How can a small protein grip a helical surface where greasy side chains lie among charged ones? That is the problem posed by this site on bacterial thymidylate kinase. Nonpolar groups benefit from being covered, while charged groups need water or a partner, and a binder has to accommodate both.

The target sequence is: MFFTVEGCNGAGKSFFIDYLVDFLEKKELSVFRTKEPSSKFNNLDENIVGIELFFKLIKDRDYHIHNEILPALQEKRIVVCDRYIESTLVYQRLDGLSLQKIWSYNKNFPIPDLCFFIDTPDKLIKERLLKRNYLTRFEDDFYRNAEKRYYEEAISFLQKRGFKYFRVLNFSLDNTKEIEELIISYLTIGKDYRI

The starting design, an 89-residue minibinder, is: DDEIIDELFSIYQQVRDSDNPQEELSKRLEEIGEKFPDRYEEILKILGLKGKSIEELTEEEAYDFPLDLIIKLLKEKAKELYEAVKKKQ

Every structure and outcome here is a computed prediction, and none comes from an experiment. The binder faces the target with helix 1, which carries positions 5 to 16, and helix 4, which carries positions 60 to 77. Substitutions are always in the binder, and each design is compared with the working design, the best so far.

## Alanine at 67

L67 lies against the target's I58 and K59. What happens when L67A trims it to a methyl group? The design scores far below the working design, with no reliable placement on the target. Alanine probably cannot reach the surface that leucine covers.

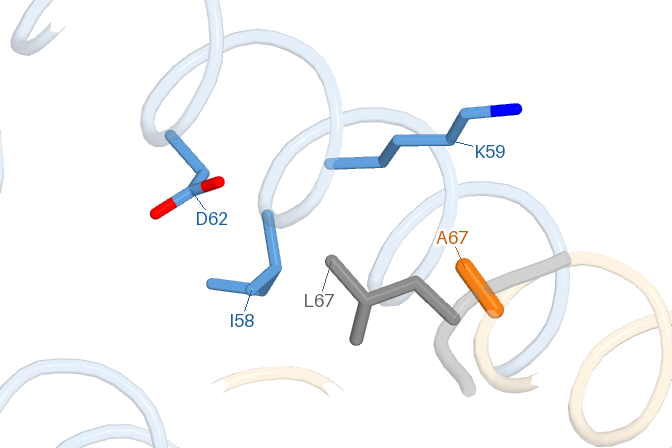
L67A near target I58, K59 and D62, with the old side chain gray, the new one orange and target residues blue. Dashes in these pictures mark polar contacts in a single prediction; the description keeps to bonds found in a majority of the models.

## Glycine at 71

I71 touches the target's F55, K56 and K59. How does I71G fare? Predicted binding is much weaker, and the pose becomes uncertain. Glycine removes the side chain and also loosens helices, and either could matter.

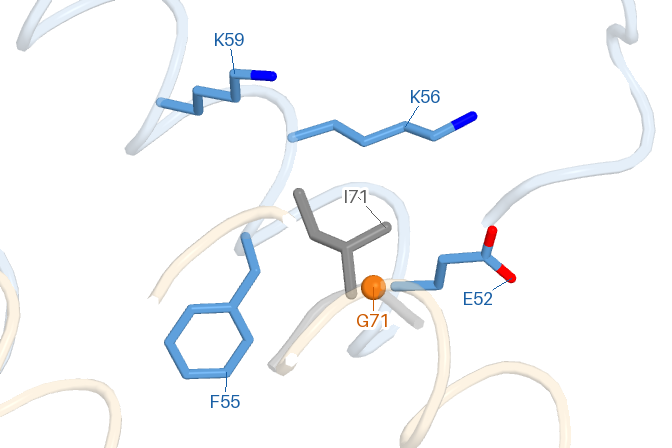
I71G, overlaid on the earlier pose, near target F55, K56 and K59.

## Substitutions on both helices

F9 rests on the target's I58 and Y105, as L67 does on I58 and K59. R16 touches target H66 and forms a salt bridge with D62, an acid that the binder's D64 also approaches. What comes of F9L+R16L+D64N+L67N? It scores far lower and has no dependable pose. Removing an acid may ease repulsion, but the design also gives up a ring, a positive charge and a nonpolar contact.

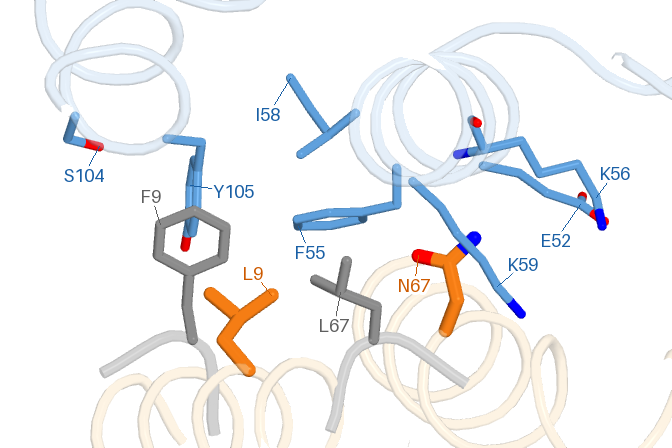
F9L and L67N near target F55, I58, K59 and Y105.

## Three glutamines and a valine

F9Q+R16V+E60Q+K75Q again replaces F9, on target I58 and Y105, and R16, on D62 and H66. It also changes E60, which grazes target N67, and K75, which pairs with E52. Does the fit improve? This design is predicted to bind far more weakly, in no clear arrangement. A polar group on the nonpolar patch and the loss of salt bridges are both plausible causes.

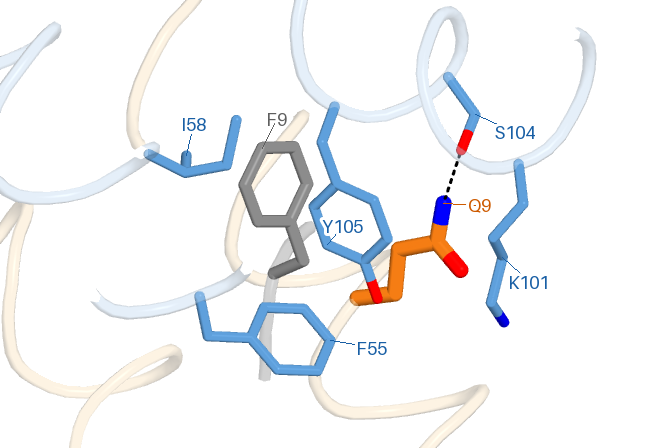
F9Q near target F55, I58 and Y105.

## Tyrosine, prolines and glutamine

F9Y+L74P+K75P+K77Q adds a hydroxyl to the ring on target I58 and Y105. It also replaces L74, on target I51 and F55, K75, on E52, and K77, which has no lasting contact. What is the effect? The design falls far below the working design and cannot be placed with confidence. Proline lacks the backbone NH that a helix uses, so two together probably disrupt helix 4, leaving the tyrosine impossible to judge.

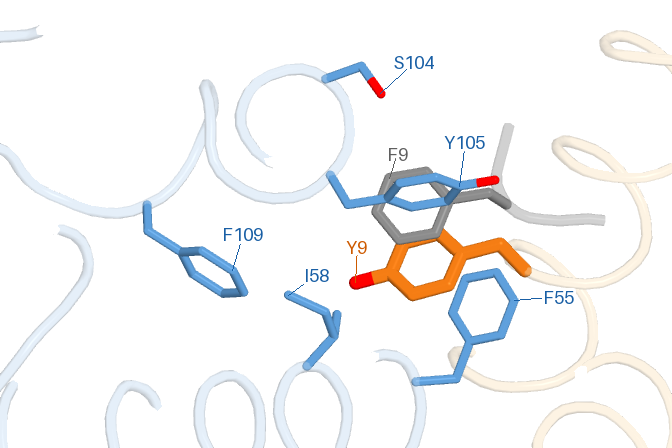
F9Y near target F55, I58 and Y105.

## Histidine at 67

Can L67H bring a ring to leucine's place on the target's I58 and K59? Much weaker binding is predicted, and the pose is unresolved. Since both small alanine and polar histidine fare badly, the position seems to need leucine's combination of reach and nonpolar shape.

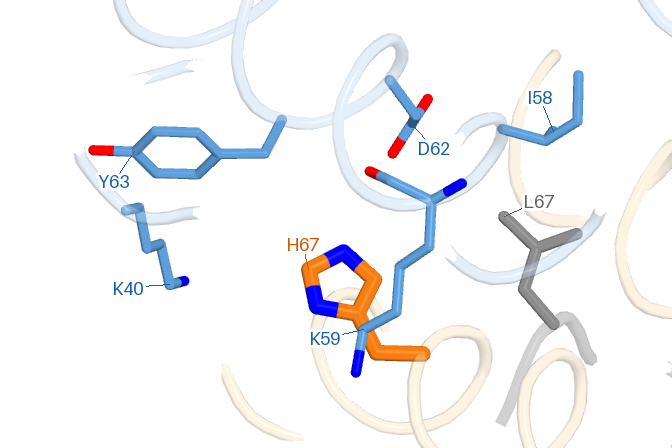
L67H, overlaid on the earlier pose, near target I58, K59 and D62.

## Tyrosine at 64

D64 sits close to the target's D62, which shares its negative charge. What does D64Y do? It scores above the starting sequence and becomes the working design. The tyrosine lies against target K59, D62 and Y63 and hydrogen-bonds to D62, so the likely benefit is that a repulsion gives way to packing and a polar partnership. Farther along, the binder's K75 is no longer close to the like-charged target K56.

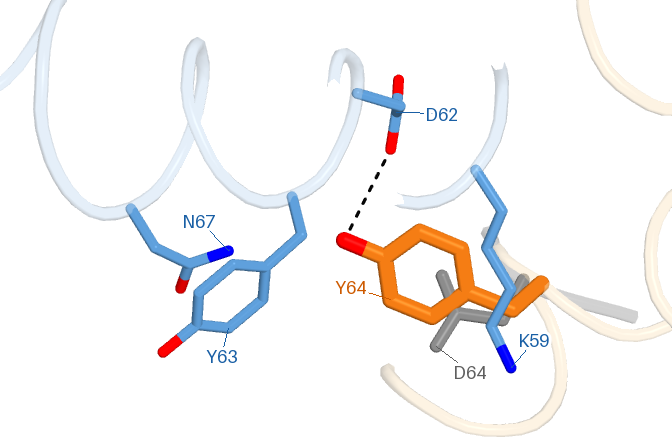
D64Y near target K59, D62 and Y63.

## Threonines, glutamate and alanine

D6 hydrogen-bonds to the target's Y105 and L74 covers I51 and F55, while the binder's D2 and P66 make no steady contact. Where does D2T+D6E+P66T+L74A land? It is predicted to bind more tightly, and all four substitutions join the working design.

E6 forms a salt bridge with target K101, which T2 just brushes. A74 touches target I51 and E52, and T66 stays out of the interface. The new charge pair may help, as may removing a proline from helix 4, but no one substitution can take the credit.

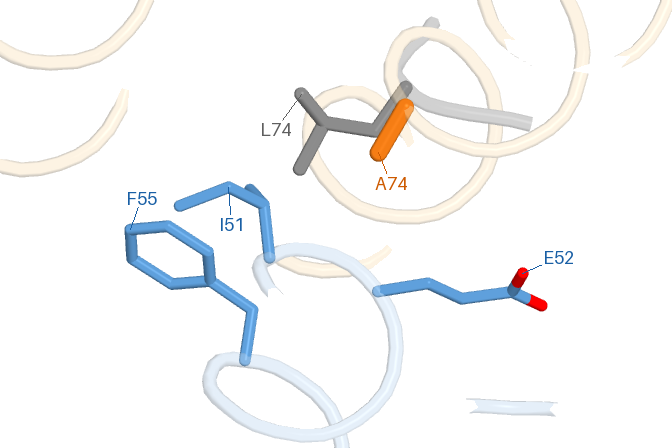
L74A near target I51, E52 and F55.

## Histidines, methionine and glutamate

E6 and D68 pair with the target's K101 and K59. F9 now touches target F55 as well as I58 and Y105, and K75 rests on E52. How does E6H+F9M+D68E+K75H compare? It scores far below the working design, without a trustworthy pose. Histidine cannot supply the negative charge at 6, and flexible methionine may be a poor stand-in for a flat ring.

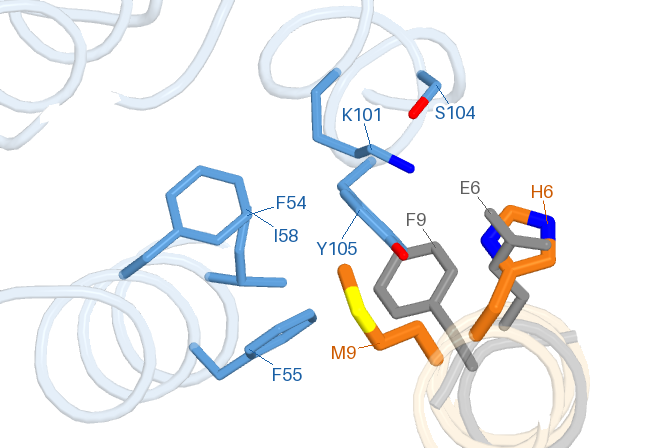
F9M and E6H, overlaid on the earlier pose, near target F55, I58, K101 and Y105.

## Glutamate at 64, with others

Y64 contacts the target's K59, D62 and Y63, including a hydrogen bond to the Y63 backbone. I70 sits on target F55, Q13 skims N108, and the binder's loop residue E56 has no steady partner. What follows from Q13L+E56D+Y64E+I70M? Predicted binding weakens sharply, and no convincing pose emerges. Returning an acid to the neighborhood of D62 is a likely contributor.

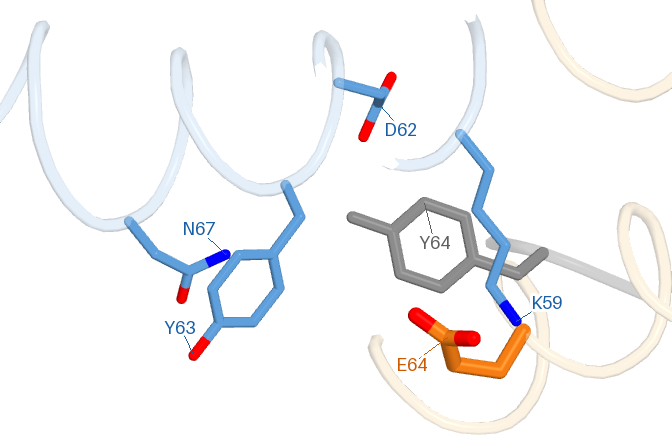
Y64E, overlaid on the earlier pose, near target K59, D62 and Y63.

## Aspartate at 6

E6 pairs with the target's K101. Does shortening it by one carbon with E6D matter? The design scores about level, and E6 stays. Aspartate makes the same salt bridge and regains the hydrogen bond to target Y105, so either acid seems to serve. The extra length of E6 therefore probably does not explain the earlier gain.

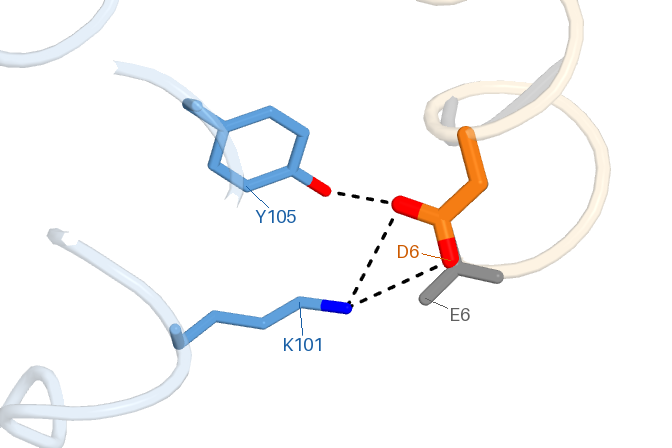
E6D near target K101 and Y105.

## Tryptophan at 64, with others

I5M+E60V+Y64W+D68E changes I5, on the target's F55, E60, at the edge of Y63, Y64, on K59, D62 and Y63, and D68, paired with K59. Do these mostly similar side chains suit the site? The design scores far lower, and its placement is unreliable. Tryptophan is bulkier than tyrosine and lacks its hydroxyl, though the other substitutions could also be responsible.

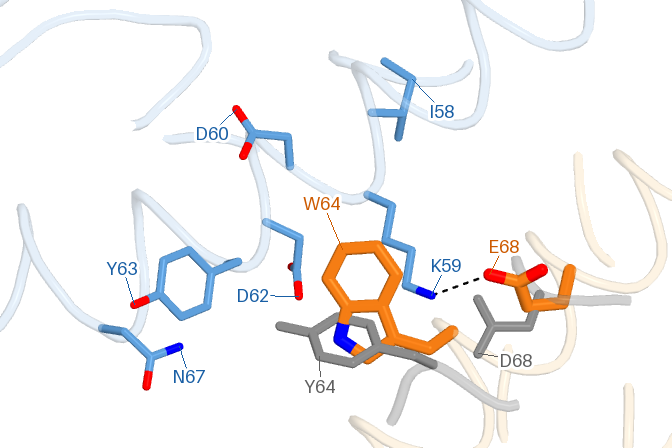
Y64W and D68E near target K59, D62 and Y63.

## Glutamate at 75

K75 rests against the target's E52. What if K75E reverses its charge? Predicted binding is essentially unchanged, and lysine is kept. Glutamate still packs on E52 despite their like charges, perhaps because water screens them at this end of the interface.

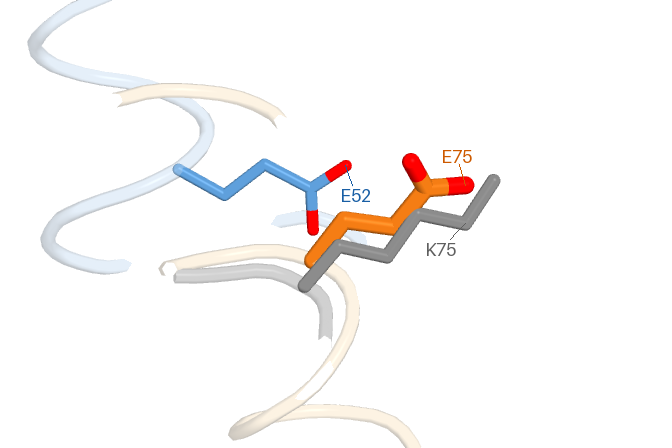
K75E beside target E52.

## Arginines, valine and glutamine

Y12 hydrogen-bonds to the target's D62, I70 and I71 share F55, with I71 also on K56, and K75 touches E52. How does Y12R+I70V+I71Q+K75R fare? It is predicted to bind much more weakly, with no settled pose. Arginine could in principle pair with either acid, but a smaller residue at 70 and a polar one at 71 probably leave F55 poorly covered.

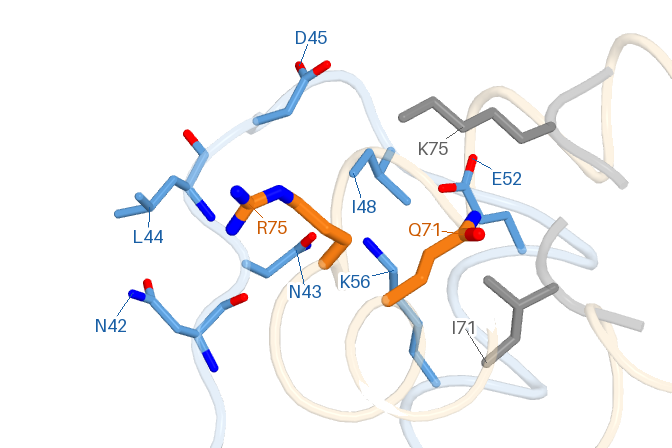
I71Q and K75R, overlaid on the earlier pose, near target E52 and K56.

## Asparagine at 75

What does the neutral amide of K75N offer in place of lysine's contact with target E52? The design scores on a par with the working design, which stays as it is. Asparagine packs on E52 and hydrogen-bonds to it. With positive, negative and neutral residues performing alike, charge here seems to count for little.

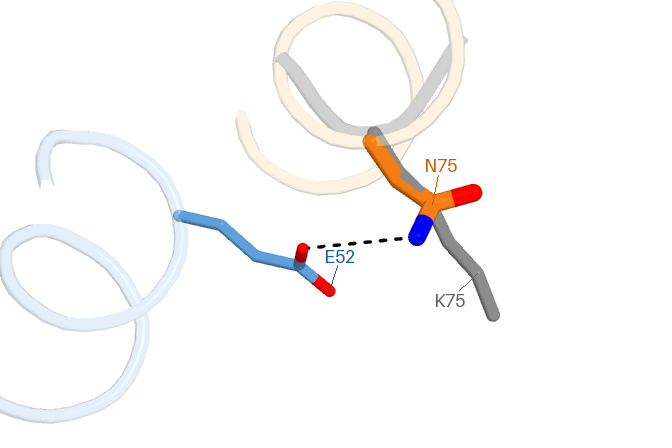
K75N beside target E52.

## Moving an arginine

R16A+Y64R+I70F+I71T removes the arginine on target D62 and H66 and puts one in place of the tyrosine on K59, D62 and Y63. It also replaces both helix 4 isoleucines on target F55. Does the rearrangement pay? It scores far below the working design and leaves the pose in doubt. Arginine at 64 might attract D62 but repel K59, and the reshaped cover over F55 may fit badly.

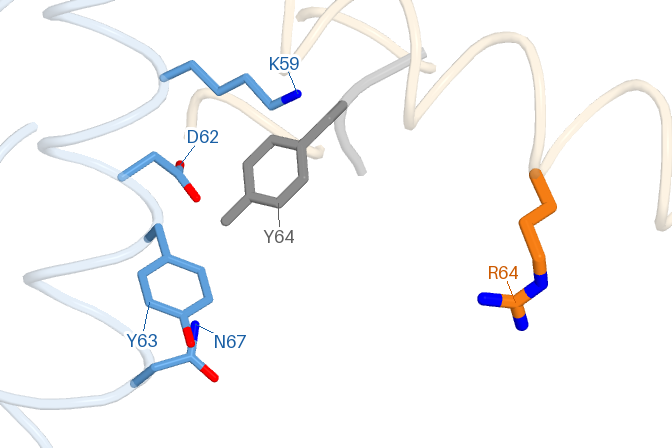
Y64R, overlaid on the earlier pose, near target K59, D62 and Y63.

## Lysine at 74

A74 touches the target's I51 and E52. What does A74K achieve so near that acid? Far weaker binding is predicted. The lysine touches I51 but loses the E52 contact and forms no salt bridge. An unpaired charge beside a nonpolar residue may be costly, although the contacts alone do not explain so large a drop.

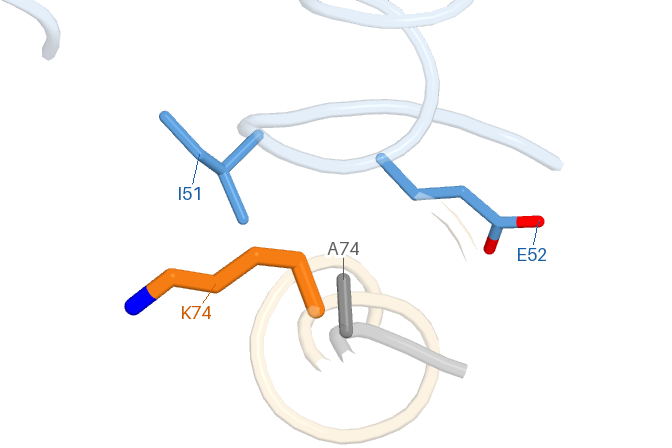
A74K near target I51 and E52.

## Leucine, tyrosine, asparagine and valine

I5 and I71 flank the target's F55, and I71 also meets K56. R16 and D68 form salt bridges with target D62 and K59, with R16 also against H66. What does I5L+R16Y+D68N+I71V bring? It scores far lower and yields no credible pose. Both salt bridges lose their binder charge while the packing on F55 is altered, and these effects cannot be separated.

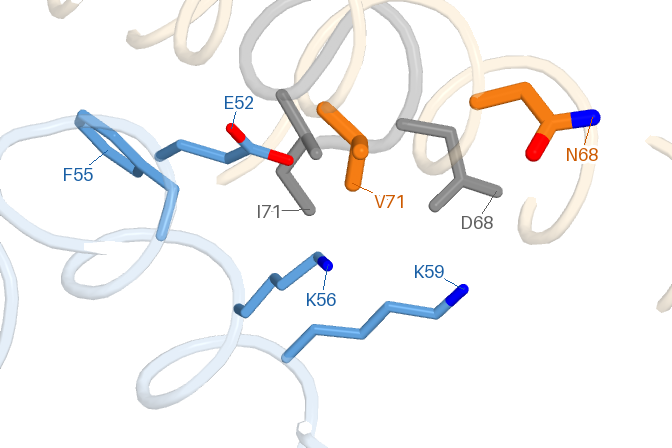
I71V and D68N, overlaid on the earlier pose, near target F55, K56 and K59.

## What this target wants

The best design carries D2T+D6E+D64Y+P66T+L74A. It scores far above the starting design, and its interface is predicted with confidence.

Its sequence is: DTEIIEELFSIYQQVRDSDNPQEELSKRLEEIGEKFPDRYEEILKILGLKGKSIEELTEEEAYYFTLDLIIKLAKEKAKELYEAVKKKQ

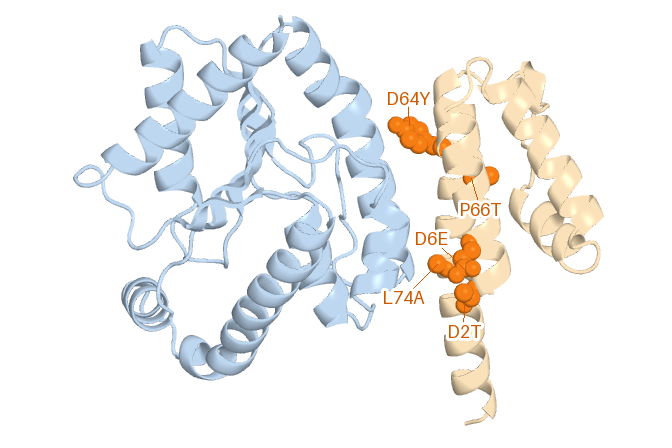
The final complex, with the target pale blue, the binder pale orange and side chains that differ from the start shown as orange spheres.

The predictions favor nonpolar cover for the target's F55 and I58 and the carbon chains of K56 and K59, supplied by binder I5, F9, L67, I70 and I71. The evidence is most direct for leucine at 67 and isoleucine at 71, since the others change only in groups.

Around that core, they favor tyrosine at 64, which joins the binder's Y12 and R16 in engaging target D62. Acids at binder positions 6 and 68 meet target K101 and K59, and either aspartate or glutamate serves at 6. Alanine suits 74, while 75 accepts lysine, glutamate or asparagine.

The predictions argue against an acid at 64, lysine at 74, and small or polar replacements at 67 and 71. More tentatively, they discourage prolines in helix 4 and giving up the ring at 9 or the arginine at 16.